# Editing a nanobody against a Sulfobacillus thioredoxin-like protein

The target is a thioredoxin-like fold domain-containing protein from Sulfobacillus.

Target sequence: MAFLSDRDRQTLAEMFRDLKFPVHLELFINPDQEWSQHAQGILSEVVGLMPDLLHLETYHLEKNRLLAALYGVTAVPCIILRDKNEDDSGIRIIGIPAGYEFAVLVEDILDVSTGRNRLREKSLHYIRNLERDITMQVFVTPT

Starting nanobody, numbered sequentially along the chain: QVQLVESGGGLVQPGRSLRLSCAASGYLRRLFETAWYRQAPGKQRELVASISYSGSTNYADSVKGRFTISRDNGKNTVYLQMNSLKPEDTAVYYCNVPLLGYWGQGTQVTVSS

Computed backbone of the complex, before any changes:
């Protein structure tokens, strides 16, 4: 079943016309966890809308402990954004990107792609890394 | 936490104007596609106007020429200017950002003598 509606795809396609430089999405998962599978599905559909500029790599947390430690990843699913130079943007999105968190993901992709958000990325990094994991876990209902 | 907050509703006489505002509270930095809907008692919620991310607008036939949807990127706010109001425009007006998947709580517009 598709994770994005046709309306969501049209909206994202319109917004992604603003993409300028490549964005590398690094997704850490537990492949046996339904929430990880959901996040992977959503991201696969998002990057598929603009495959020339949006690139997804998916890592099993337990098989990639050194890489996870390098990025500071301790919970899954976790999305990391890297810019055109493959530098870490500092952005972390933990949990399933749905609702508000999905809108934040889309904004972060656009900001990383255009380079607009370097000062704001520092501020967002602190807030997201500390608070968003708890919020996403509390509001997500398994189905 | 993000909320969509509608404001600007009220009681007005036929022929008068109102301006509704829709703002997202929170940390969003861009104006996403936004739509205004309305629901009169006993009726289904209907689309009134929409404005896309790129700024393209769409209107229901019943409001064309009287209502204008617009946005202020500096204030991250979407507006619905409602001119030449009629009793048939009486409804609760809701803003919706489809990508967020939420509705605001609505603002009442009542057009009556």
């Amino acid at each position: 079943m598709a994770f994005l509606s046709d309306r969501d795809r049209q909206t994202l396609a319109e917004m992604f016309r603003d993409l300028k430089f490549p964005v590398h999405l690094e997704l850490f998962i537990n492949p046996d966890q339904e929430w990880s599978q959901h996040a992977q599905g959503i991201l696969s559909e998002v990057v598929g809308l603009m495959p020339d500029l949006l690139h997804l790599e998916t890592y099993h947390l337990e098989k990639n402990r050194l890489l996870a430690a390098l990025y500071g990843v301790t919970a899954v699913p976790c999305i990391i954004l890297r810019d055109k130079n493959e530098d870490d943007s500092g952005i972390r999105i933990i949990g399933i990107p749905a609702g508000y968190e999905f809108a934040v993901l889309v904004e972060d992709i656009l900001d990383v792609s255009t380079g607009r958000n370097r000062l704001r990325e520092k501020s967002l990094h602190y807030i997201r890394n500390l608070e968003r994991d708890i919020t996403m876990q509390v509001f997500v209902t398994p189905t | 936490q993000v909320q969509l907050v509608e404001s600007g509703g009220g009681l007005v006489q036929p022929g008068r104007s109102l301006r509704l505002s829709c703002a997202a509270s929170g940390y969003l930095r861009r104006l996403f596609e936004t739509a205004w809907y309305r629901q009169a008692p006993g009726k289904q919620r209907e689309l009134v106007a929409s404005i896309s991310y790129s700024g393209s607008t769409n209107y229901a036939d019943s409001v064309k020429g009287r209502f204008t949807i617009s946005r202020d990127n500096g204030k991250n706010t979407v507006y619905l200017q409602m001119n030449s109001l009629k009793p048939e425009d009486t409804a609760v007006y809701y803003c919706n950002v489809p990508l967020l998947g939420y509705w605001g709580q609505g603002t009442q517009v009542t057009v009556s003598s």

Every structure here is a prediction, and every binding outcome is inferred from those structures rather than measured.

## Mutant 1: Leu28Tyr

Leu28Tyr, in the nanobody's CDR1, is predicted to bind far worse than the starting design. Leu28 rests against the target's Tyr100, Ala103 and Glu107, whereas the tyrosine mutant cannot be placed reliably on the target. A rigid aromatic ring may fit this spot poorly. The starting design remains the baseline.

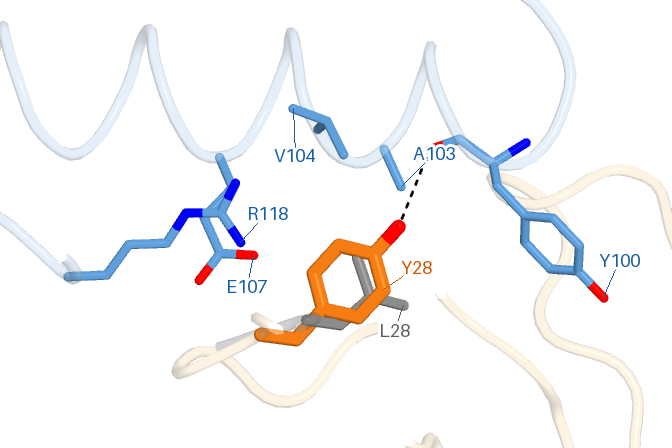
Leu28Tyr, with the old side chain in gray, the new one in orange, and target residues including Tyr100, Ala103 and Glu107 in blue. Each close-up shows one of several predicted models, with close polar atoms joined by dashes; the text follows the consensus of the predictions, so the two can differ.

## Mutant 2: Ser54Arg and Leu100Phe

Together, Ser54Arg in CDR2 and Leu100Phe in CDR3 come out ahead in the prediction. Ser54 hydrogen-bonds to target Glu14. Arginine stays against Glu14, bonding to its backbone, and reaches target Asp18 to form a salt bridge, despite the nearby positive charge of target Arg17.

In CDR3, Leu100 only grazes the target, while phenylalanine settles against target Phe102 and Ala103, a nonpolar patch suited to a ring. Some contacts of the binder's Tyr27 and Leu28 are lost, but its Arg30, Leu99 and Tyr102 gain others. Either edit could explain the gain, and both enter the baseline.

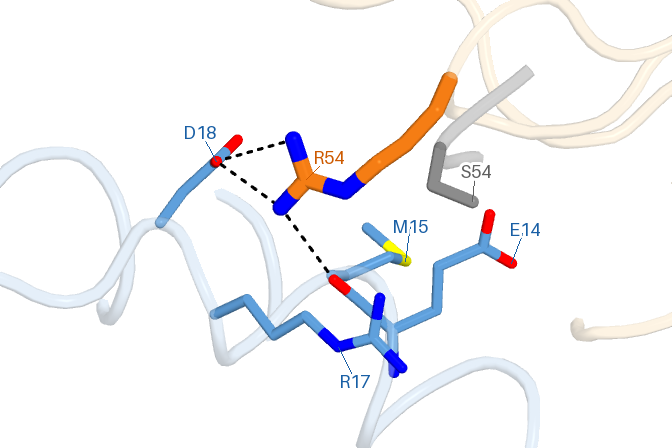
Ser54Arg beside target Glu14, Met15, Arg17 and Asp18.

## Mutant 3: Pro98Leu and Tyr102Asn

The CDR3 edits Pro98Leu and Tyr102Asn are expected to reduce affinity sharply. Leucine makes fuller contact with target Arg7 than proline does, but asparagine gives up the binder tyrosine's contact with target Tyr100, and the nanobody shifts position. Losing the aromatic contact, proline's rigidity or both could be responsible. Neither edit is kept.

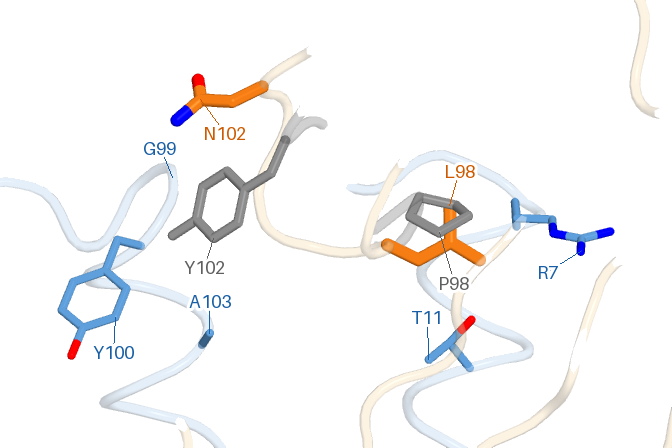
Pro98Leu and Tyr102Asn with target Arg7, Thr11, Tyr100 and Ala103.

## Mutant 4: Arg29Trp

For Arg29Trp in CDR1, the predicted effect is strongly negative. Arg29 forms salt bridges with target Asp108 and Asp111, and its backbone hydrogen-bonds to target Glu107. Tryptophan has no charge to offer this acidic helix, which may be why no convincing complex emerges. The baseline keeps arginine.

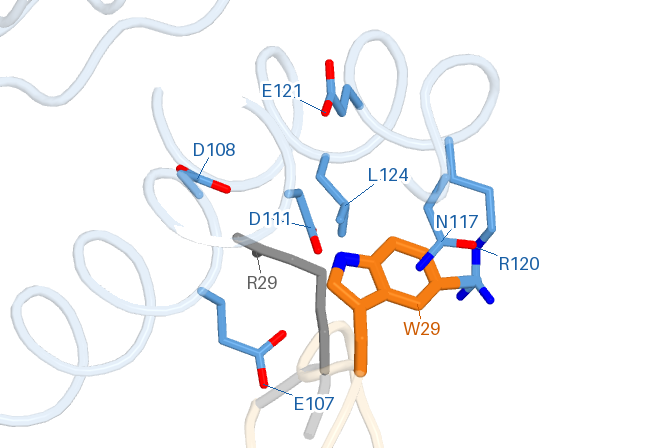
Arg29Trp near target Glu107, Asp108, Asp111 and Arg120.

## Mutant 5: Pro98Asp

Pro98Asp in CDR3 comes out far behind in the prediction. Proline brushes target Arg7, so an aspartate might seem well placed for a salt bridge, yet the mutant finds no dependable binding position. That light contact does not explain so large a loss; perhaps proline holds the loop in shape. The edit is dropped.

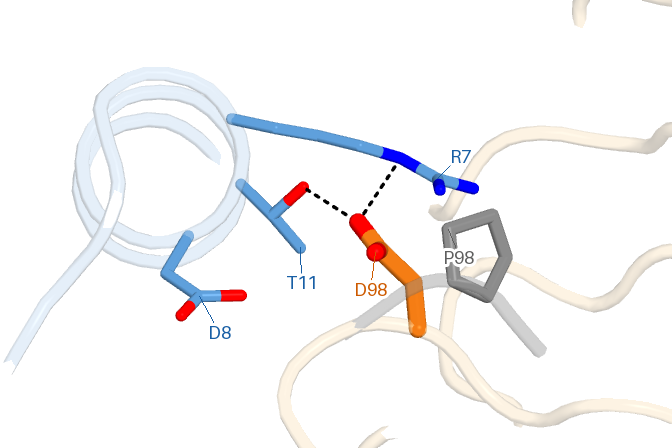
Pro98Asp next to target Arg7, Asp8 and Thr11.

## Mutant 6: Tyr53Leu

Tyr53Leu in CDR2 is predicted to be highly deleterious. Tyr53 lies against target Met15 and Asp18 and hydrogen-bonds to the latter. With leucine, the modelled complex becomes uncertain. Leucine is nonpolar but has neither a flat ring nor a side-chain hydrogen-bond donor, suggesting that hydrophobicity alone is not enough here. The baseline is unchanged.

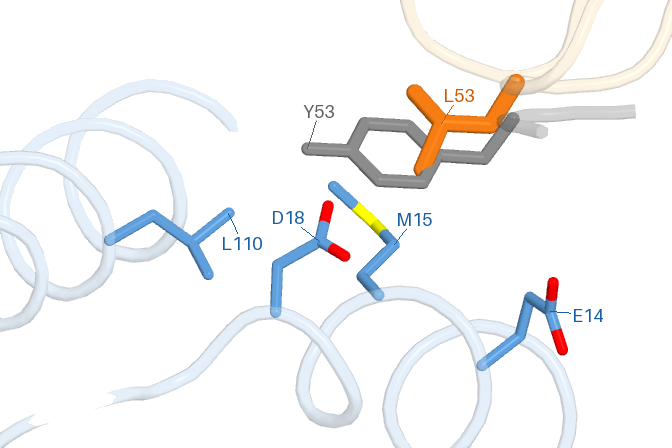
Tyr53Leu among target Glu14, Met15, Asp18 and Leu110.

## Mutant 7: Tyr27Asp and Tyr53Trp

With Tyr27Asp in CDR1 and Tyr53Trp in CDR2, the nanobody is predicted to bind much worse. In the baseline, Tyr27 skims target Tyr100 and Glu107, while Tyr53 engages target Met15 and Asp18. The mutant yields no trustworthy arrangement to inspect, and this result alone cannot divide the blame between the edits. The pair is set aside.

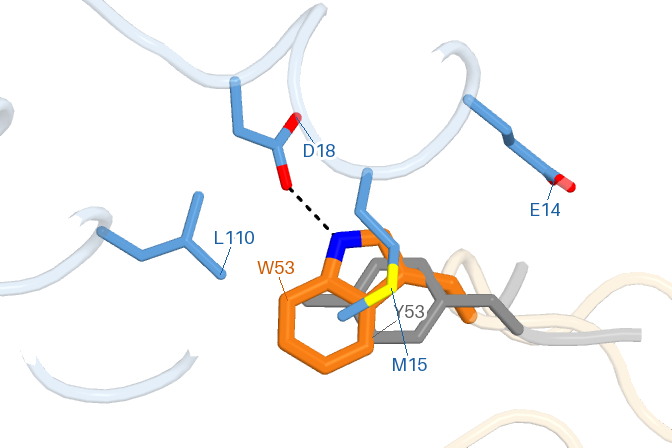
The Tyr53Trp edit of this pair, with target Glu14, Met15, Asp18 and Leu110.

## Mutant 8: Tyr53Trp

On its own, Tyr53Trp is expected to enhance affinity. Tryptophan preserves the contact with target Met15 and the hydrogen bond to Asp18, and now leans on target Glu14 instead of Asp18. Tyrosine, leucine and tryptophan together suggest that this position favors a broad aromatic surface with a hydrogen-bond donor. Tyr53Trp joins the baseline.

The comparison also points to Tyr27Asp as the liability in the previous mutant, possibly because it brings a negative charge near target Glu107 or removes a ring that supports CDR1.

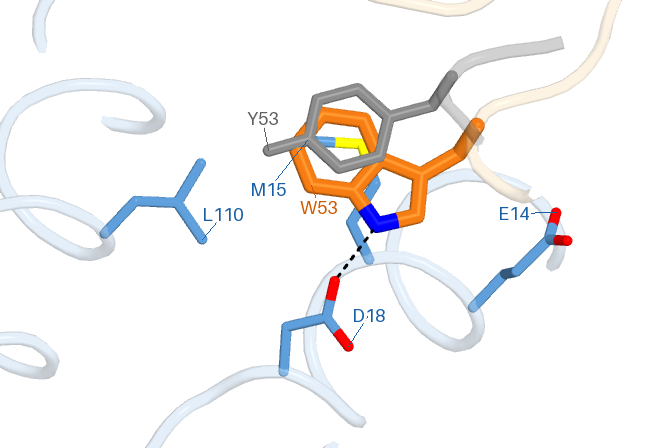
Tyr53Trp alongside target Glu14, Met15, Asp18 and Leu110.

## Mutant 9: Pro98Leu

As a single CDR3 edit, Pro98Leu has a strongly negative predicted effect. Proline now sits against target Arg7, and replacing it leaves the nanobody's placement unresolved. This edit is therefore costly even without Tyr102Asn. Since both a nonpolar and an acidic replacement fare badly, proline's constraint on the backbone is probably what matters. Pro98 stays.

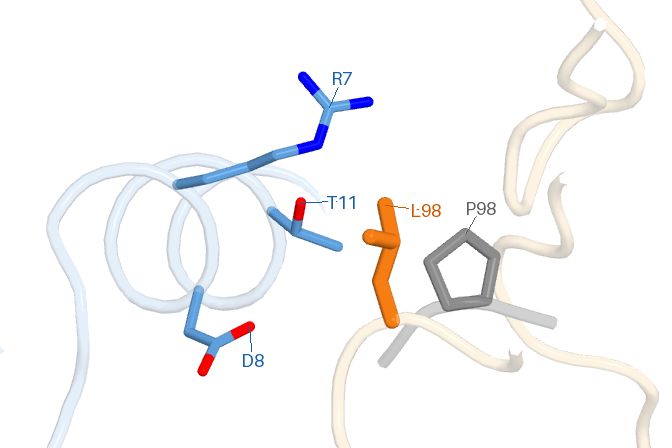
Pro98Leu near target Arg7, Asp8 and Thr11.

## Mutant 10: Arg30Asn and Leu99Ile

The mutant combining Arg30Asn in CDR1 with Leu99Ile in CDR3 comes out far behind in the prediction. Arg30 forms salt bridges with target Glu107 and Asp111 and touches Leu110; of these partners, asparagine keeps only Glu107, through hydrogen bonds.

Leu99 nestles among target Asp8, Thr11, Leu12, Met15 and Phe102. Isoleucine, which branches closer to the backbone, misses Met15 and Phe102. Both losses plausibly contribute, and neither edit is carried forward.

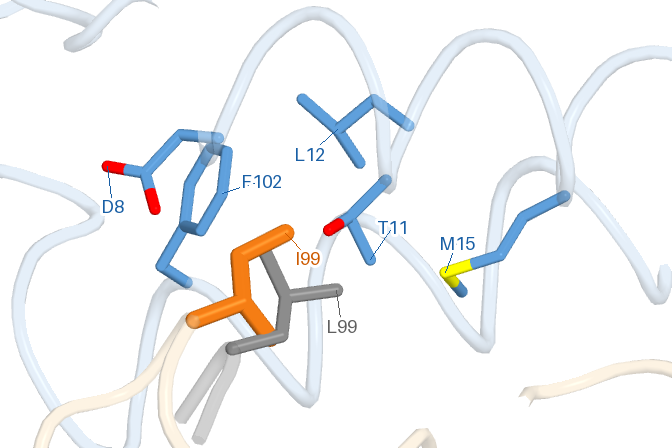
Leu99Ile amid target Asp8, Thr11, Leu12, Met15 and Phe102.

## Mutant 11: Leu28Lys

Leu28Lys in CDR1 is expected to reduce affinity greatly. In this baseline, Leu28 has only glancing contact with target Ala103 and Glu107, so the contacts do not explain why the mutant lacks a well-defined binding position. Given the similar result with tyrosine, leucine may help shape CDR1. It is retained.

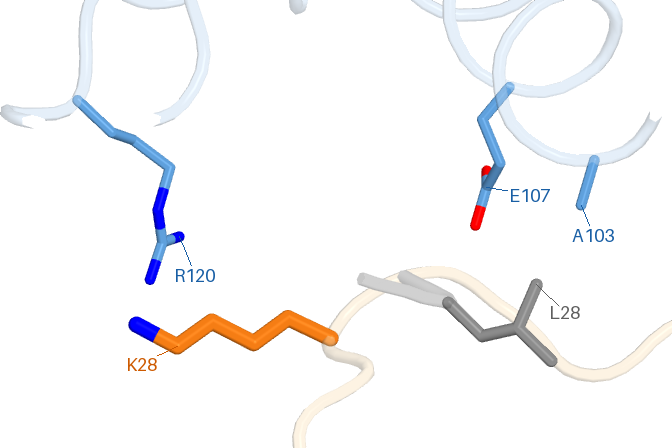
Leu28Lys, overlaid on the baseline's pose, with target Ala103, Glu107 and Arg120.

## Mutant 12: Leu99Gly and Phe100Asn

The adjacent CDR3 edits Leu99Gly and Phe100Asn are predicted to be severely deleterious. Between them, the binder's Leu99 and Phe100 cover a nonpolar surface formed by target Leu12, Met15, Phe102, Ala103 and Val106. Glycine has no side chain to bury and asparagine is small and polar, which likely explains the absence of a credible complex. Their separate effects are unknown, and both are discarded.

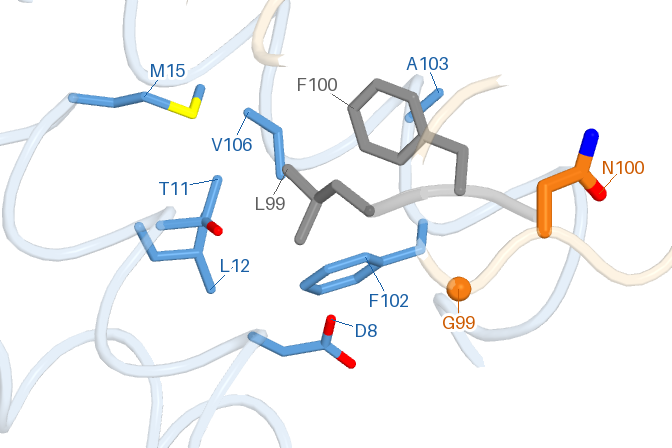
Leu99Gly and Phe100Asn, overlaid on the baseline's pose, with target Leu12, Met15, Phe102, Ala103 and Val106.

## Mutant 13: Arg30Ile

The CDR1 mutant Arg30Ile is predicted to bind far worse. Isoleucine could in principle replace arginine's contact with target Leu110, but not its salt bridges to Glu107 and Asp111, and the mutant has no reliable placement. Like the asparagine-containing mutant, this suggests that length and positive charge matter here. The baseline stands.

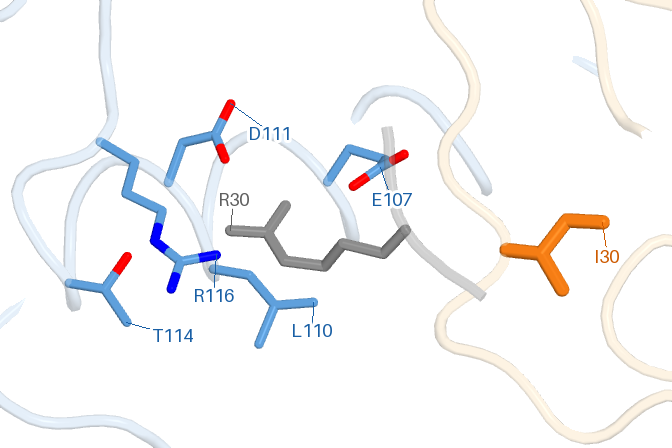
Arg30Ile, overlaid on the baseline's pose, with target Glu107, Leu110, Asp111 and Arg116.

## Mutant 14: Gly101Arg

Gly101Arg in CDR3 is predicted to be beneficial. Glycine makes no consistent contact with the target, whereas arginine forms a salt bridge with target Asp8. The likely gain is a new charge pair from a position with no steady contact to lose. Arg101 becomes part of the baseline.

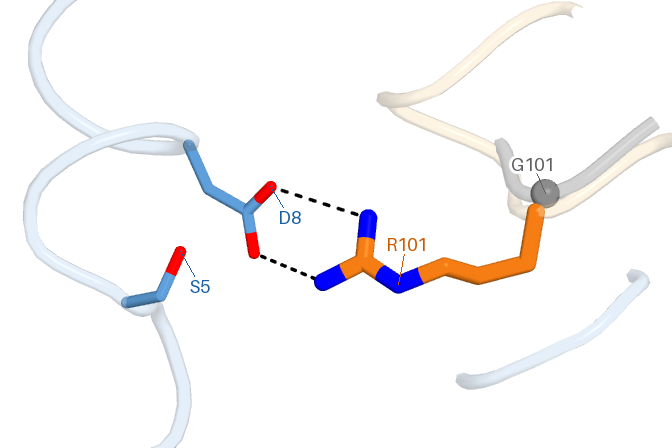
Gly101Arg beside target Ser5 and Asp8.

## Mutant 15: Tyr27Phe and Arg29Glu

The predicted effect of Tyr27Phe with Arg29Glu, both in CDR1, is strongly negative. Residue 27 remains at the fringe of the interface. Glu29 keeps the backbone hydrogen bond to target Glu107 but loses the salt bridges to Asp108 and Asp111, and the binder's Arg30 loses its bridge to Glu107. Reversing a charge beside this acidic patch is the likelier cause, although neither edit is tested alone. Both are dropped.

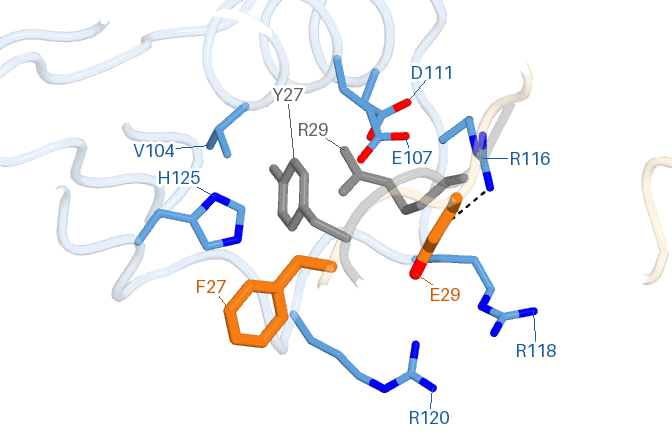
Arg29Glu and Tyr27Phe with target residues including Glu107, Asp111 and Arg120.

## Mutant 16: Phe32Gln

Phe32Gln in CDR1 is expected to reduce affinity by a wide margin. Phenylalanine contacts target Met15 and Glu107, while glutamine retains only Met15. The binder's Leu99 also loses touch with target Leu12 and Met15, suggesting that the ring helps organize the nonpolar center of the interface. New hydrogen bonds elsewhere apparently do not compensate, and Phe32 stays.

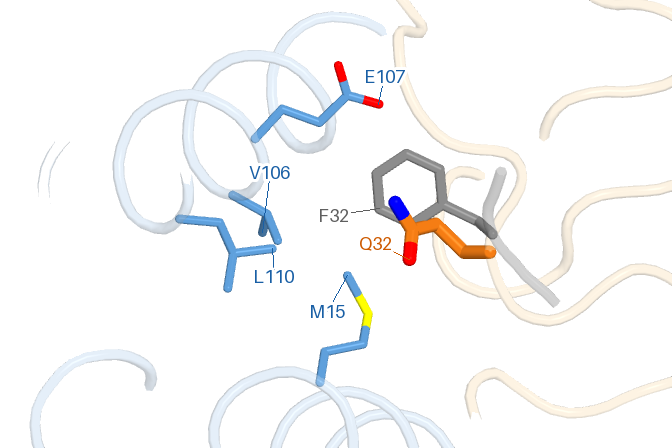
Phe32Gln among target Met15, Val106, Glu107 and Leu110.

## The final design

The best design is mutant 14, which carries Tyr53Trp, Ser54Arg, Leu100Phe and Gly101Arg. It is predicted to bind far better than the starting nanobody, and its interface is modelled with confidence.

Final sequence: QVQLVESGGGLVQPGRSLRLSCAASGYLRRLFETAWYRQAPGKQRELVASISWRGSTNYADSVKGRFTISRDNGKNTVYLQMNSLKPEDTAVYYCNVPLFRYWGQGTQVTVSS

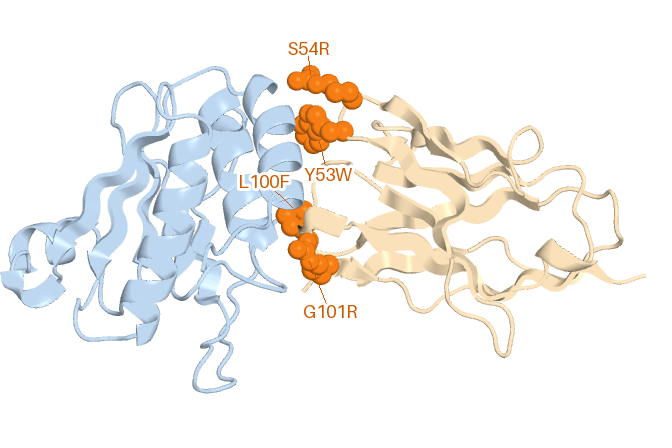
The whole final complex, with the target in pale blue, the binder in pale orange and the side chains that differ from the start as orange spheres.

## What this target wants from a binder

The predictions favor a nonpolar center, with the binder's Phe32, Leu99 and Phe100 covering target Leu12, Met15, Phe102, Ala103 and Val106. Beside it, position 53 suits an aromatic side chain that can hydrogen-bond to target Asp18, with tryptophan the best of those tried. The binder's Tyr102 adds a ring against target Tyr100.

Around that center, they favor long, positive side chains facing the target's acidic residues: Arg29 and Arg30 for Glu107, Asp108 and Asp111, Arg54 for Asp18, and Arg101 for Asp8. The binder's Glu33 supplies the opposite pairing with target Arg7.

They disfavor removing or reversing the positive charges in CDR1, and putting small or polar residues in the center. They also favor keeping Leu28 and Pro98 and avoiding aspartate at position 27, since these lightly contacting positions may hold the binding loops in shape.